Scientist: The target is an SRPBCC family protein from Pseudomonadota: MRLHKVTVTREAVIPGAPADVFAFIAAEDVLPKVLTGYLVLPAVVRTSGNTGPWDVPGSARVVHLADGTTAREQVTEFSPPDRFAYKVWDFGNPILKRLASEARGEWTFVAAPGGTRVTWTYTFIAKNGVAAIPLSGIAQVLWRGYMDVCLENSVRLMTPTSTTARALAKL

The starting design is a 68-residue minibinder: GFIKKLFESFERLYKYYKENDEDSKEEFYEYAEFYKQFFLYFEKYLDLDDEDYYYKDKFKKIYKKLFQ

Structure prediction before any mutation:
């Protein structure tokens, strides 16, 4: 069966060496810190139900969103410092549930001036070719910005002069 | 802006429906409802300019014809 993919790719340079930026992005507790919401898209408030360590491919969990919905998430690749990948399914959001069977996320990390260039690719698997049309609209109008908020938060938190970065440095 | 891009996405769906209408009719109407929900949310949360209202009104006219 042919897959109908809707893909968004975003990039940023995050301060820090690739190993440090990888560790930040792939941390078990990162999502509520960086997925803080965008327009109608809710923040992540917590995760639960881990089936194993988050640095082991196959480990799964439940992601809880500020609107009371959930989604399931599973690590599919954990290759520090170069690549981190995962899949998301069982969307609680009624529109995503109707349009997509799953999504796949991929992060790559390459040293660059000013830190680490991260490339984040997020791919929705539409339920069929017709569903891909509104899903592409959601991706272009909403999901791109949701990802940019995450990257902006990541830059802020990894910058030594931020209050949050100073707090993390004390741990 | 967001409203124009949202309308352009709807316009692609409408074009698909016109070209394939017997096979996609129920899905088209269901998905048109999703666009209606998004237009209502954006009107509530964003300060719309004249261009935004132009595209919102275009969507509204097409939507109204489809559900007469």
């Amino acid at each position: 069966m042919r897959l109908h993919k809707v893909t968004v790719t975003r990039e940023a340079v995050i301060p820090g060496a690739p190993a440090d930026v990888f560790a930040f992005i792939a941390a078990e507790d990162v999502l509520p810190k960086v997925l803080t919401g965008y327009l109608v898209l809710p923040a992540v408030v917590r995760t639960s139900g881990n089936t194993g360590p988050w640095d082991v491919p196959g480990s799964a969990r439940v992601v809880h969103l500020a609107d009371g919905t959930t989604a399931r998430e599973q690590v599919t690749e954990f290759s520090p410092p170069d690549r981190f990948a995962y899949k998301v399914w069982d969307f609680g959001n009624p529109i995503l549930k109707r349009l997509a069977s799953e999504a796949r996320g991929e992060w790559t990390f390459v040293a660059a001036p000013g830190g680490t260039r991260v490339t984040w690719t997020y791919t929705f698997i539409a339920k069929n070719g017709v569903a891909a049309i509104p899903l592409s609209g959601i991706a272009q109008v909403l999901w791109r910005g949701y990802m940019d908020v995450c990257l902006e938060n990541s830059v802020r938190l990894m910058t030594p002069t931020s209050t949050t970065a100073r707090a993390l440095a004390k741990l | 802006g967001f409203i124009k891009k949202l309308f352009e996405s709807f316009e692609r769906l409408y074009k698909y429906y016109k070209e394939n209408d017997e096979d996609s009719k129920e899905e088209f109407y269901e998905y048109a409802e999703f666009y209606k929900q998004f237009f209502l949310y954006f009107e509530k949360y964003l300060d719309l300019d004249d261009e935004d209202y132009y595209y919102k009104d275009k969507f509204k006219k097409i939507y109204k014809k489809l559900f007469q």

Where do they meet?

Colleague: At a largely hydrophobic target surface, including helical Ile95, Leu99, Pro134, Val141 and Leu142 and loop residues Leu39 and Val40. The binder lays aromatic side chains from its second helix across it, supported by its first helix, while its Glu27 and Glu30 form salt bridges with target Arg98. All structures and outcomes here are computed, not measured, and may be mistaken.

Scientist: With the starting design as the reference, is the Phe34Leu variant worse at binding?

Colleague: Yes, it is predicted to be far worse. Binder Phe34, in the second helix, rests against target Ile95, Arg98 and Leu99. Leucine may cover that patch less fully, but the variant has no reliable placement to inspect.

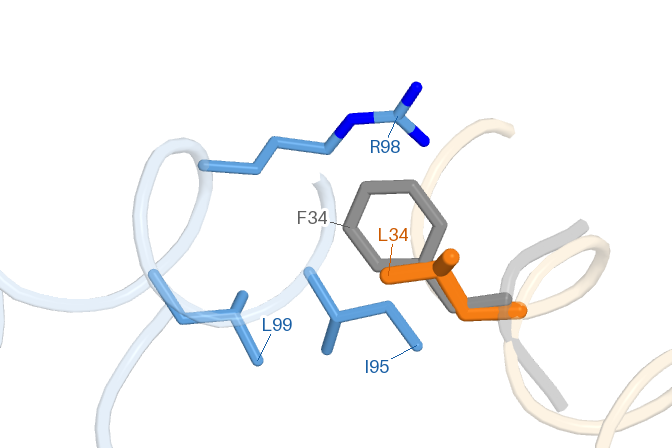
Phe34Leu beside target Ile95, Arg98 and Leu99, with the old side chain gray, the new one orange and target residues blue. Throughout, dashed lines are the polar contacts of just the one model drawn; the text follows the consensus of the predictions, so the two can differ.

Scientist: Tighter or looser binding after Tyr35Phe?

Colleague: Much looser, as modelled. Binder Tyr35 lies against target Pro134, and removing only its hydroxyl leaves the docking uncertain. That packing contact doesn't explain so large a loss.

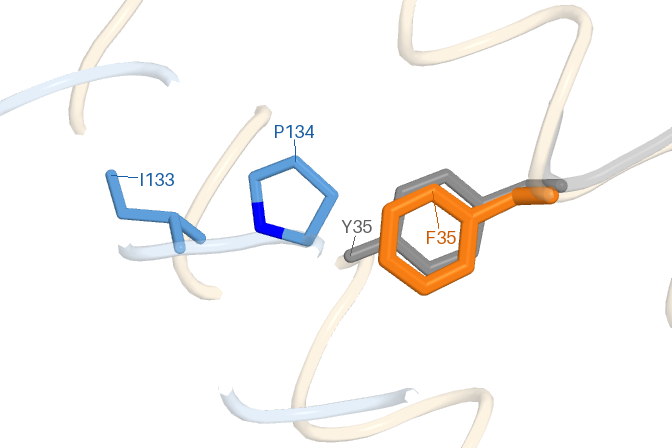
Tyr35Phe beside target Ile133 and Pro134.

Scientist: Consider Lys5Thr. Does it raise, lower or preserve binding?

Colleague: It lowers predicted binding. Binder Lys5, in the first helix, sits near the similarly positive target Arg144. Threonine removes that charge and touches target Gln140 and Val141, but binder Phe2 loses contact with target Leu39, which may outweigh the relief.

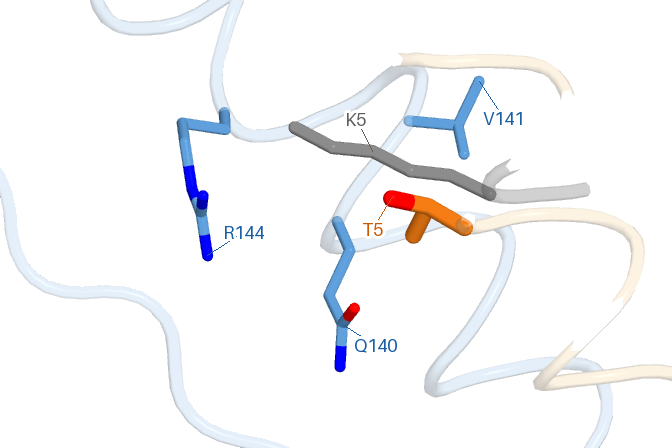
Lys5Thr with target Gln140, Val141 and Arg144.

Scientist: I wonder how Lys5Ile + Tyr31Phe + Phe38Val affects recognition of the target.

Colleague: Predicted recognition suffers greatly, and no dependable complex emerges. Binder Tyr31 hydrogen-bonds to target Arg98, which phenylalanine's ring cannot reproduce. Binder Phe38 covers target Ile95, Ile138 and Leu142, where valine may fall short. No single edit can take the blame.

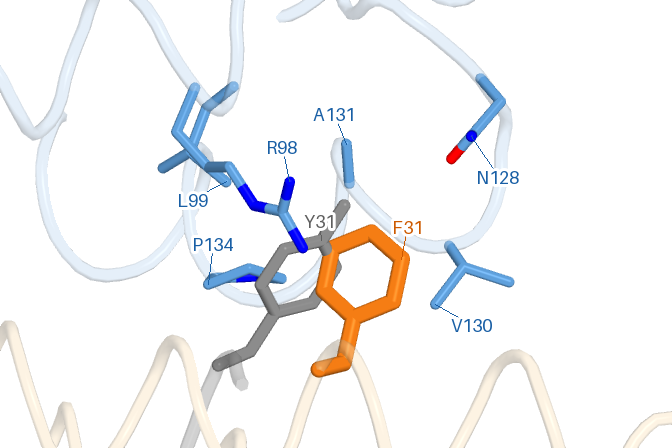
Tyr31Phe among target Arg98, Leu99, Asn128, Val130, Ala131 and Pro134.

Scientist: True or false: the Phe34Asp variant binds less tightly than the reference.

Colleague: True, far less tightly by prediction. Its position on the target is unresolved, but putting a short, charged side chain against target Ile95 and Leu99 probably costs more than nearby Arg98 could repay.

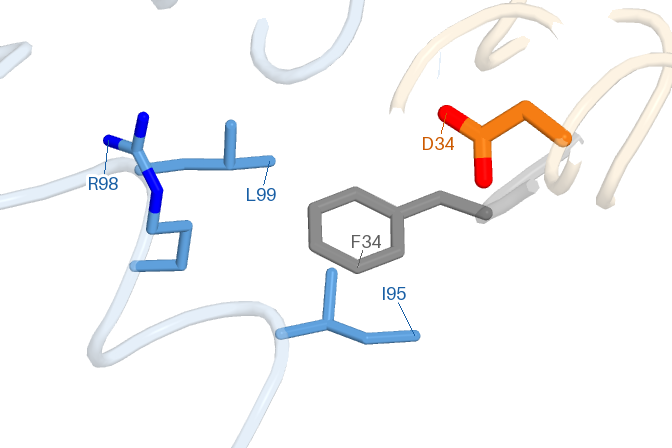
Phe34Asp overlaid on the reference's pose, with target Ile95, Arg98 and Leu99.

Scientist: Which direction does affinity move with Phe34Val?

Colleague: Sharply downward in the prediction, again without a trustworthy arrangement. Valine is nonpolar, so hydrophobicity alone seems insufficient here. In this reference, the ring's breadth across target Ile95, Arg98 and Leu99 may matter.

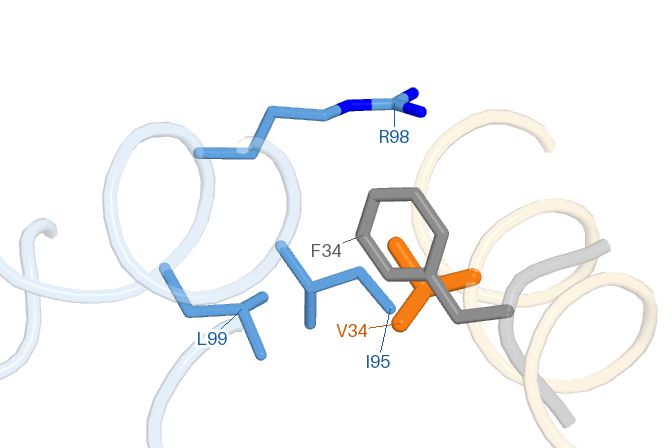
Phe34Val facing target Ile95, Arg98 and Leu99.

Scientist: Is the Glu30Asp + Phe34His + Tyr45Trp variant worse at binding than the reference?

Colleague: Yes, far worse as computed, with no clear docking. Aspartate shortens the binder's reach toward target Arg98, histidine makes a packing ring more polar, and tryptophan enlarges a residue that only grazes target Val40. Their effects can't be separated.

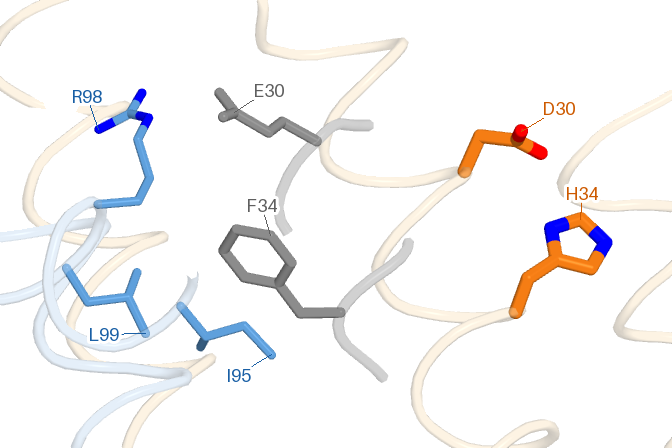
Phe34His and Glu30Asp overlaid on the reference's pose, with target Ile95, Arg98 and Leu99.

Scientist: Tighter or looser after Tyr35Phe + Phe38Tyr + Phe42Ile?

Colleague: Much looser is the expectation, and the new contacts are uncertain. Tyr35Phe is already damaging alone. That leaves open the cost of adding a hydroxyl near target Ile138, or of removing the binder ring that meets target Leu39, Val141 and Leu142.

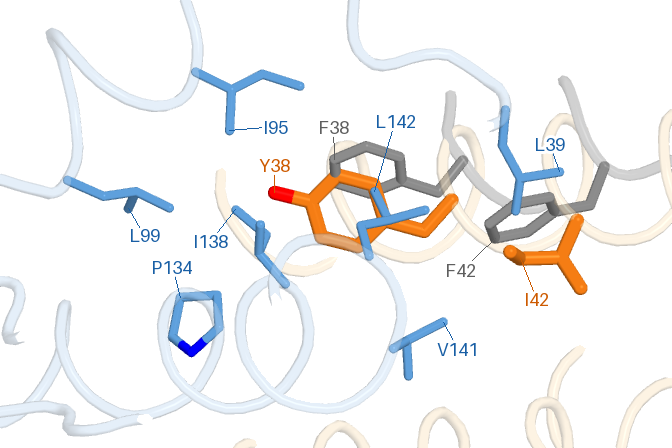
Phe38Tyr and Phe42Ile with target residues including Leu39, Ile95, Ile138, Val141 and Leu142.

Scientist: Consider Lys5Arg + Phe34Ile + Phe38Ala. Does it raise, lower or preserve binding?

Colleague: It lowers modelled binding. Binder Arg5 remains near target Arg144, binder Ile34 keeps target Ile95 and Leu99 but loses Arg98, and binder Ala38 makes no lasting contact. Binder Leu6 and Tyr41 gain contacts, while Phe2 lets go of target Leu39. The lost packing plausibly outweighs the gains.

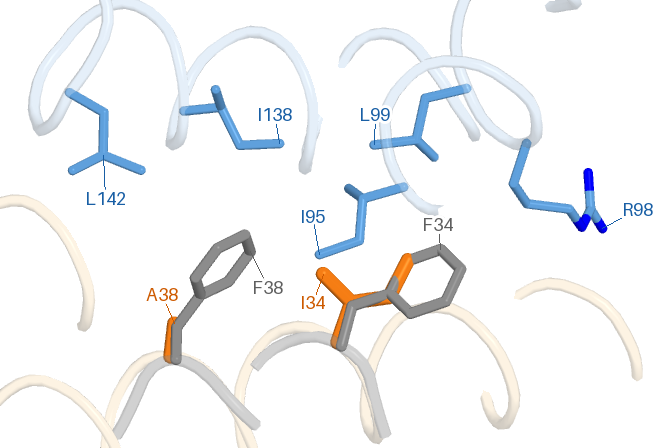
Phe34Ile and Phe38Ala with target Ile95, Arg98, Leu99, Ile138 and Leu142.

Scientist: Help me understand what Phe42His does to recognition.

Colleague: Recognition is predicted to suffer. Binder Phe42 nestles against target Leu39, Val141 and Leu142, whereas histidine holds none of them steadily, probably being too small and polar. Binder Tyr45 picks up target Leu39, apparently without making up the difference.

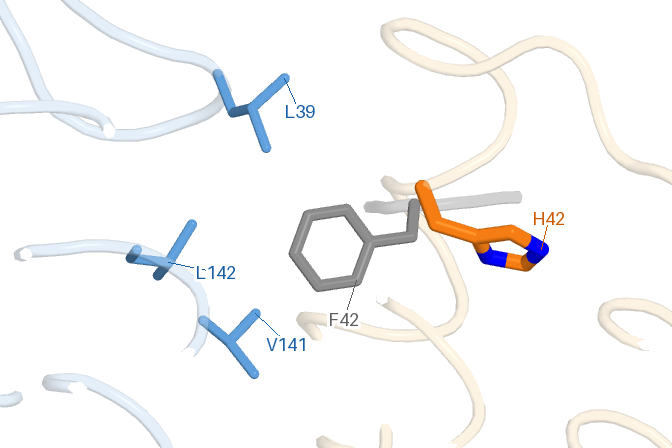
Phe42His beside target Leu39, Val141 and Leu142.

Scientist: True or false: the Phe2Lys variant binds less tightly than the reference.

Colleague: False; it is predicted to bind far more tightly, and becomes the reference. Binder Phe2, at the start of the first helix, touches target Leu39 and Val141. Lysine keeps the Val141 contact and adds a hydrogen bond to target Tyr38. Its long carbon chain and polar tip may suit a spot offering both kinds of partner.

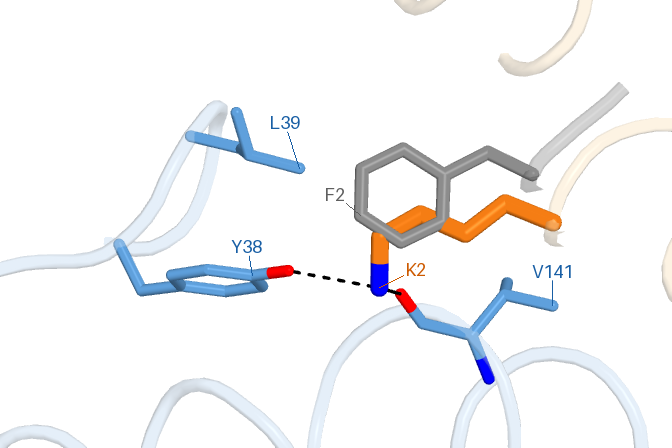
Phe2Lys with target Tyr38, Leu39 and Val141.

Scientist: Which direction does affinity move with Lys5Arg + Phe38Ile + Tyr45Lys?

Colleague: Upward, as computed, so all three edits carry forward. Binder Arg5 lies against target Gln140, no longer close to Arg144. Binder Ile38 keeps target Ile138 and Leu142 but loses Ile95, and binder residue 45 releases target Leu39. Meanwhile, binder Leu6 reaches target Val141, and binder Tyr41 hydrogen-bonds to target Leu39's backbone. The interface may settle better overall, though no edit earns individual credit.

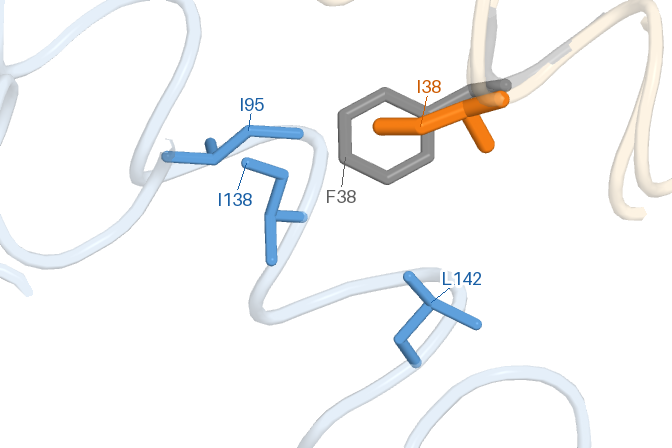
Phe38Ile beside target Ile95, Ile138 and Leu142.

Scientist: Is the Lys2Gln + Ile38Leu + Phe42Glu variant worse at binding than this reference?

Colleague: Yes, far worse by prediction, with no credible placement. It replaces the lysine bonded to target Tyr38, reshapes the side chain against target Ile138, and brings a negative charge to target Leu39, Val141 and Leu142. Burying that charge is a plausible cause, but isn't tested alone.

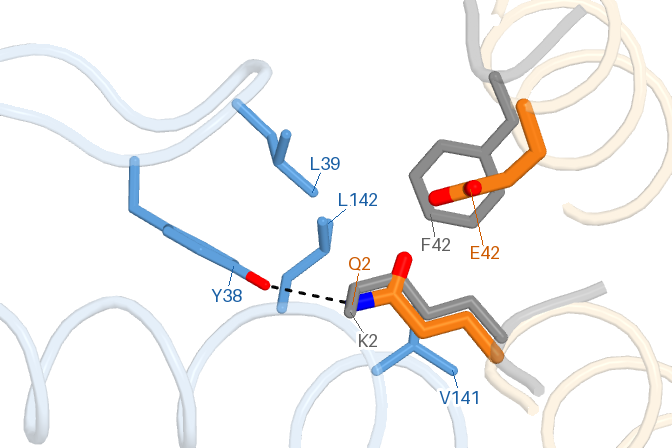
Lys2Gln and Phe42Glu with target Tyr38, Leu39, Val141 and Leu142.

Scientist: Tighter or looser after Phe28Val?

Colleague: Tighter, as modelled, and this variant becomes the reference. Neither side chain at this second-helix position steadily touches the target. Binder Arg5 and Leu13 even lose packing against target Gln140 and Ile133, respectively, so the contacts don't explain the gain.

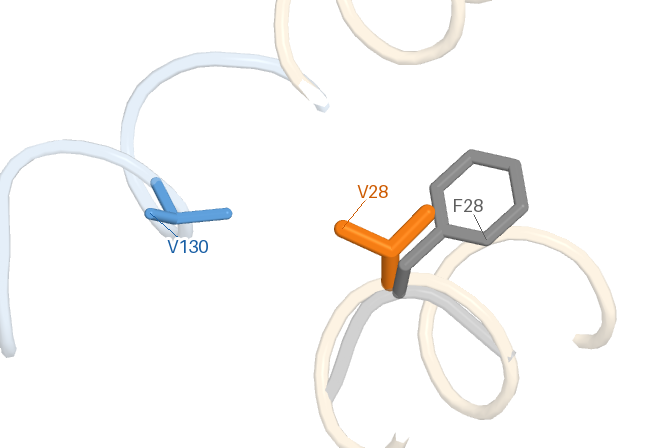
Phe28Val with target Val130.

Scientist: Consider Tyr16Phe + Phe34Tyr + Tyr35Leu. Is binding raised, lowered or preserved?

Colleague: Lowered, in the prediction. Each edited residue keeps its target partners: Val130 and Ile133 for position 16, Ile95, Arg98 and Leu99 for 34, and Pro134 for 35. However, binder Glu27 loses its salt bridge to target Arg98, which may contribute.

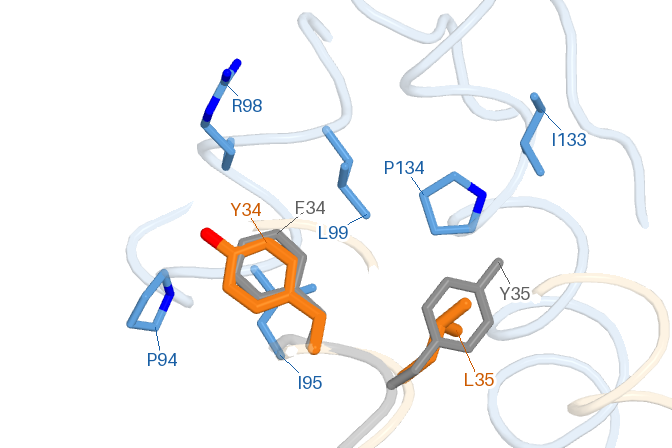
Phe34Tyr and Tyr35Leu with target Pro94, Ile95, Arg98, Leu99, Ile133 and Pro134.

Scientist: I wonder how recognition responds to Arg5Ile + Phe34Leu + Tyr41Asp.

Colleague: Predicted recognition looks essentially the same, so the reference stays. Binder Ile5 meets target Gln140 and Val141, binder Leu34 keeps the ring's partners, and binder Asp41 holds target Val40 but loses Leu39. New contacts from binder Leu13, Ile38 and Lys45 may offset the bonds that Glu27 and Tyr31 lose with target Arg98. Phe34Leu is very costly in the starting design, so its effect seems to depend on the surrounding sequence.

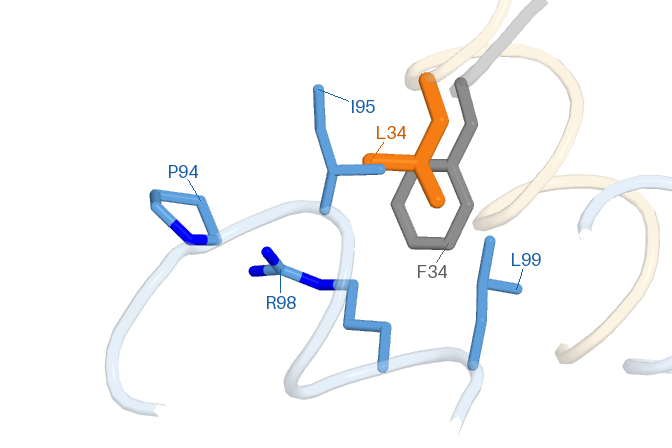
Phe34Leu beside target Pro94, Ile95, Arg98 and Leu99.

Scientist: Which design comes out best overall?

Colleague: The one carrying Phe2Lys + Lys5Arg + Phe28Val + Phe38Ile + Tyr45Lys. It is predicted to bind far better than the start, with a confidently modelled interface. Its sequence is: GKIKRLFESFERLYKYYKENDEDSKEEVYEYAEFYKQIFLYFEKKLDLDDEDYYYKDKFKKIYKKLFQ

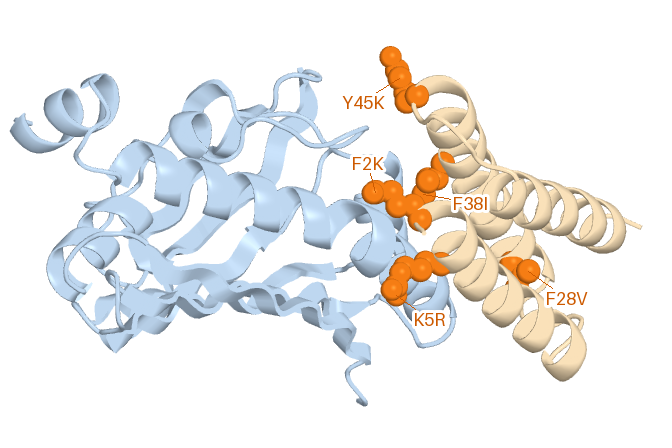
The final complex, with the target pale blue, the binder pale orange and side chains that differ from the start as orange spheres.

Scientist: So what does this target want from a binder?

Colleague: The predictions favor a largely aromatic face on the binder's second helix. That means Tyr31 spanning target Arg98, Leu99 and Pro134, Phe34 over target Ile95 and Leu99, Tyr35 on target Pro134, and Phe42 against target Val141 and Leu142. Binder position 38 suits a substantial hydrophobic residue, with isoleucine serving alongside its companion edits.

Around that face, they favor polar anchors. Binder Lys2, bonding to target Tyr38, has the clearest support. The best design also keeps Glu27 and Glu30 paired with target Arg98, Tyr41 bonded to the backbone of target Leu39 and Val40, and Tyr16 resting on target Val130 and Ile133.

They disfavor histidine at binder position 42, and possibly charge there, along with removing Tyr35's hydroxyl. Small or charged replacements for Phe34 also fare poorly, with leucine tolerated only in company with other edits.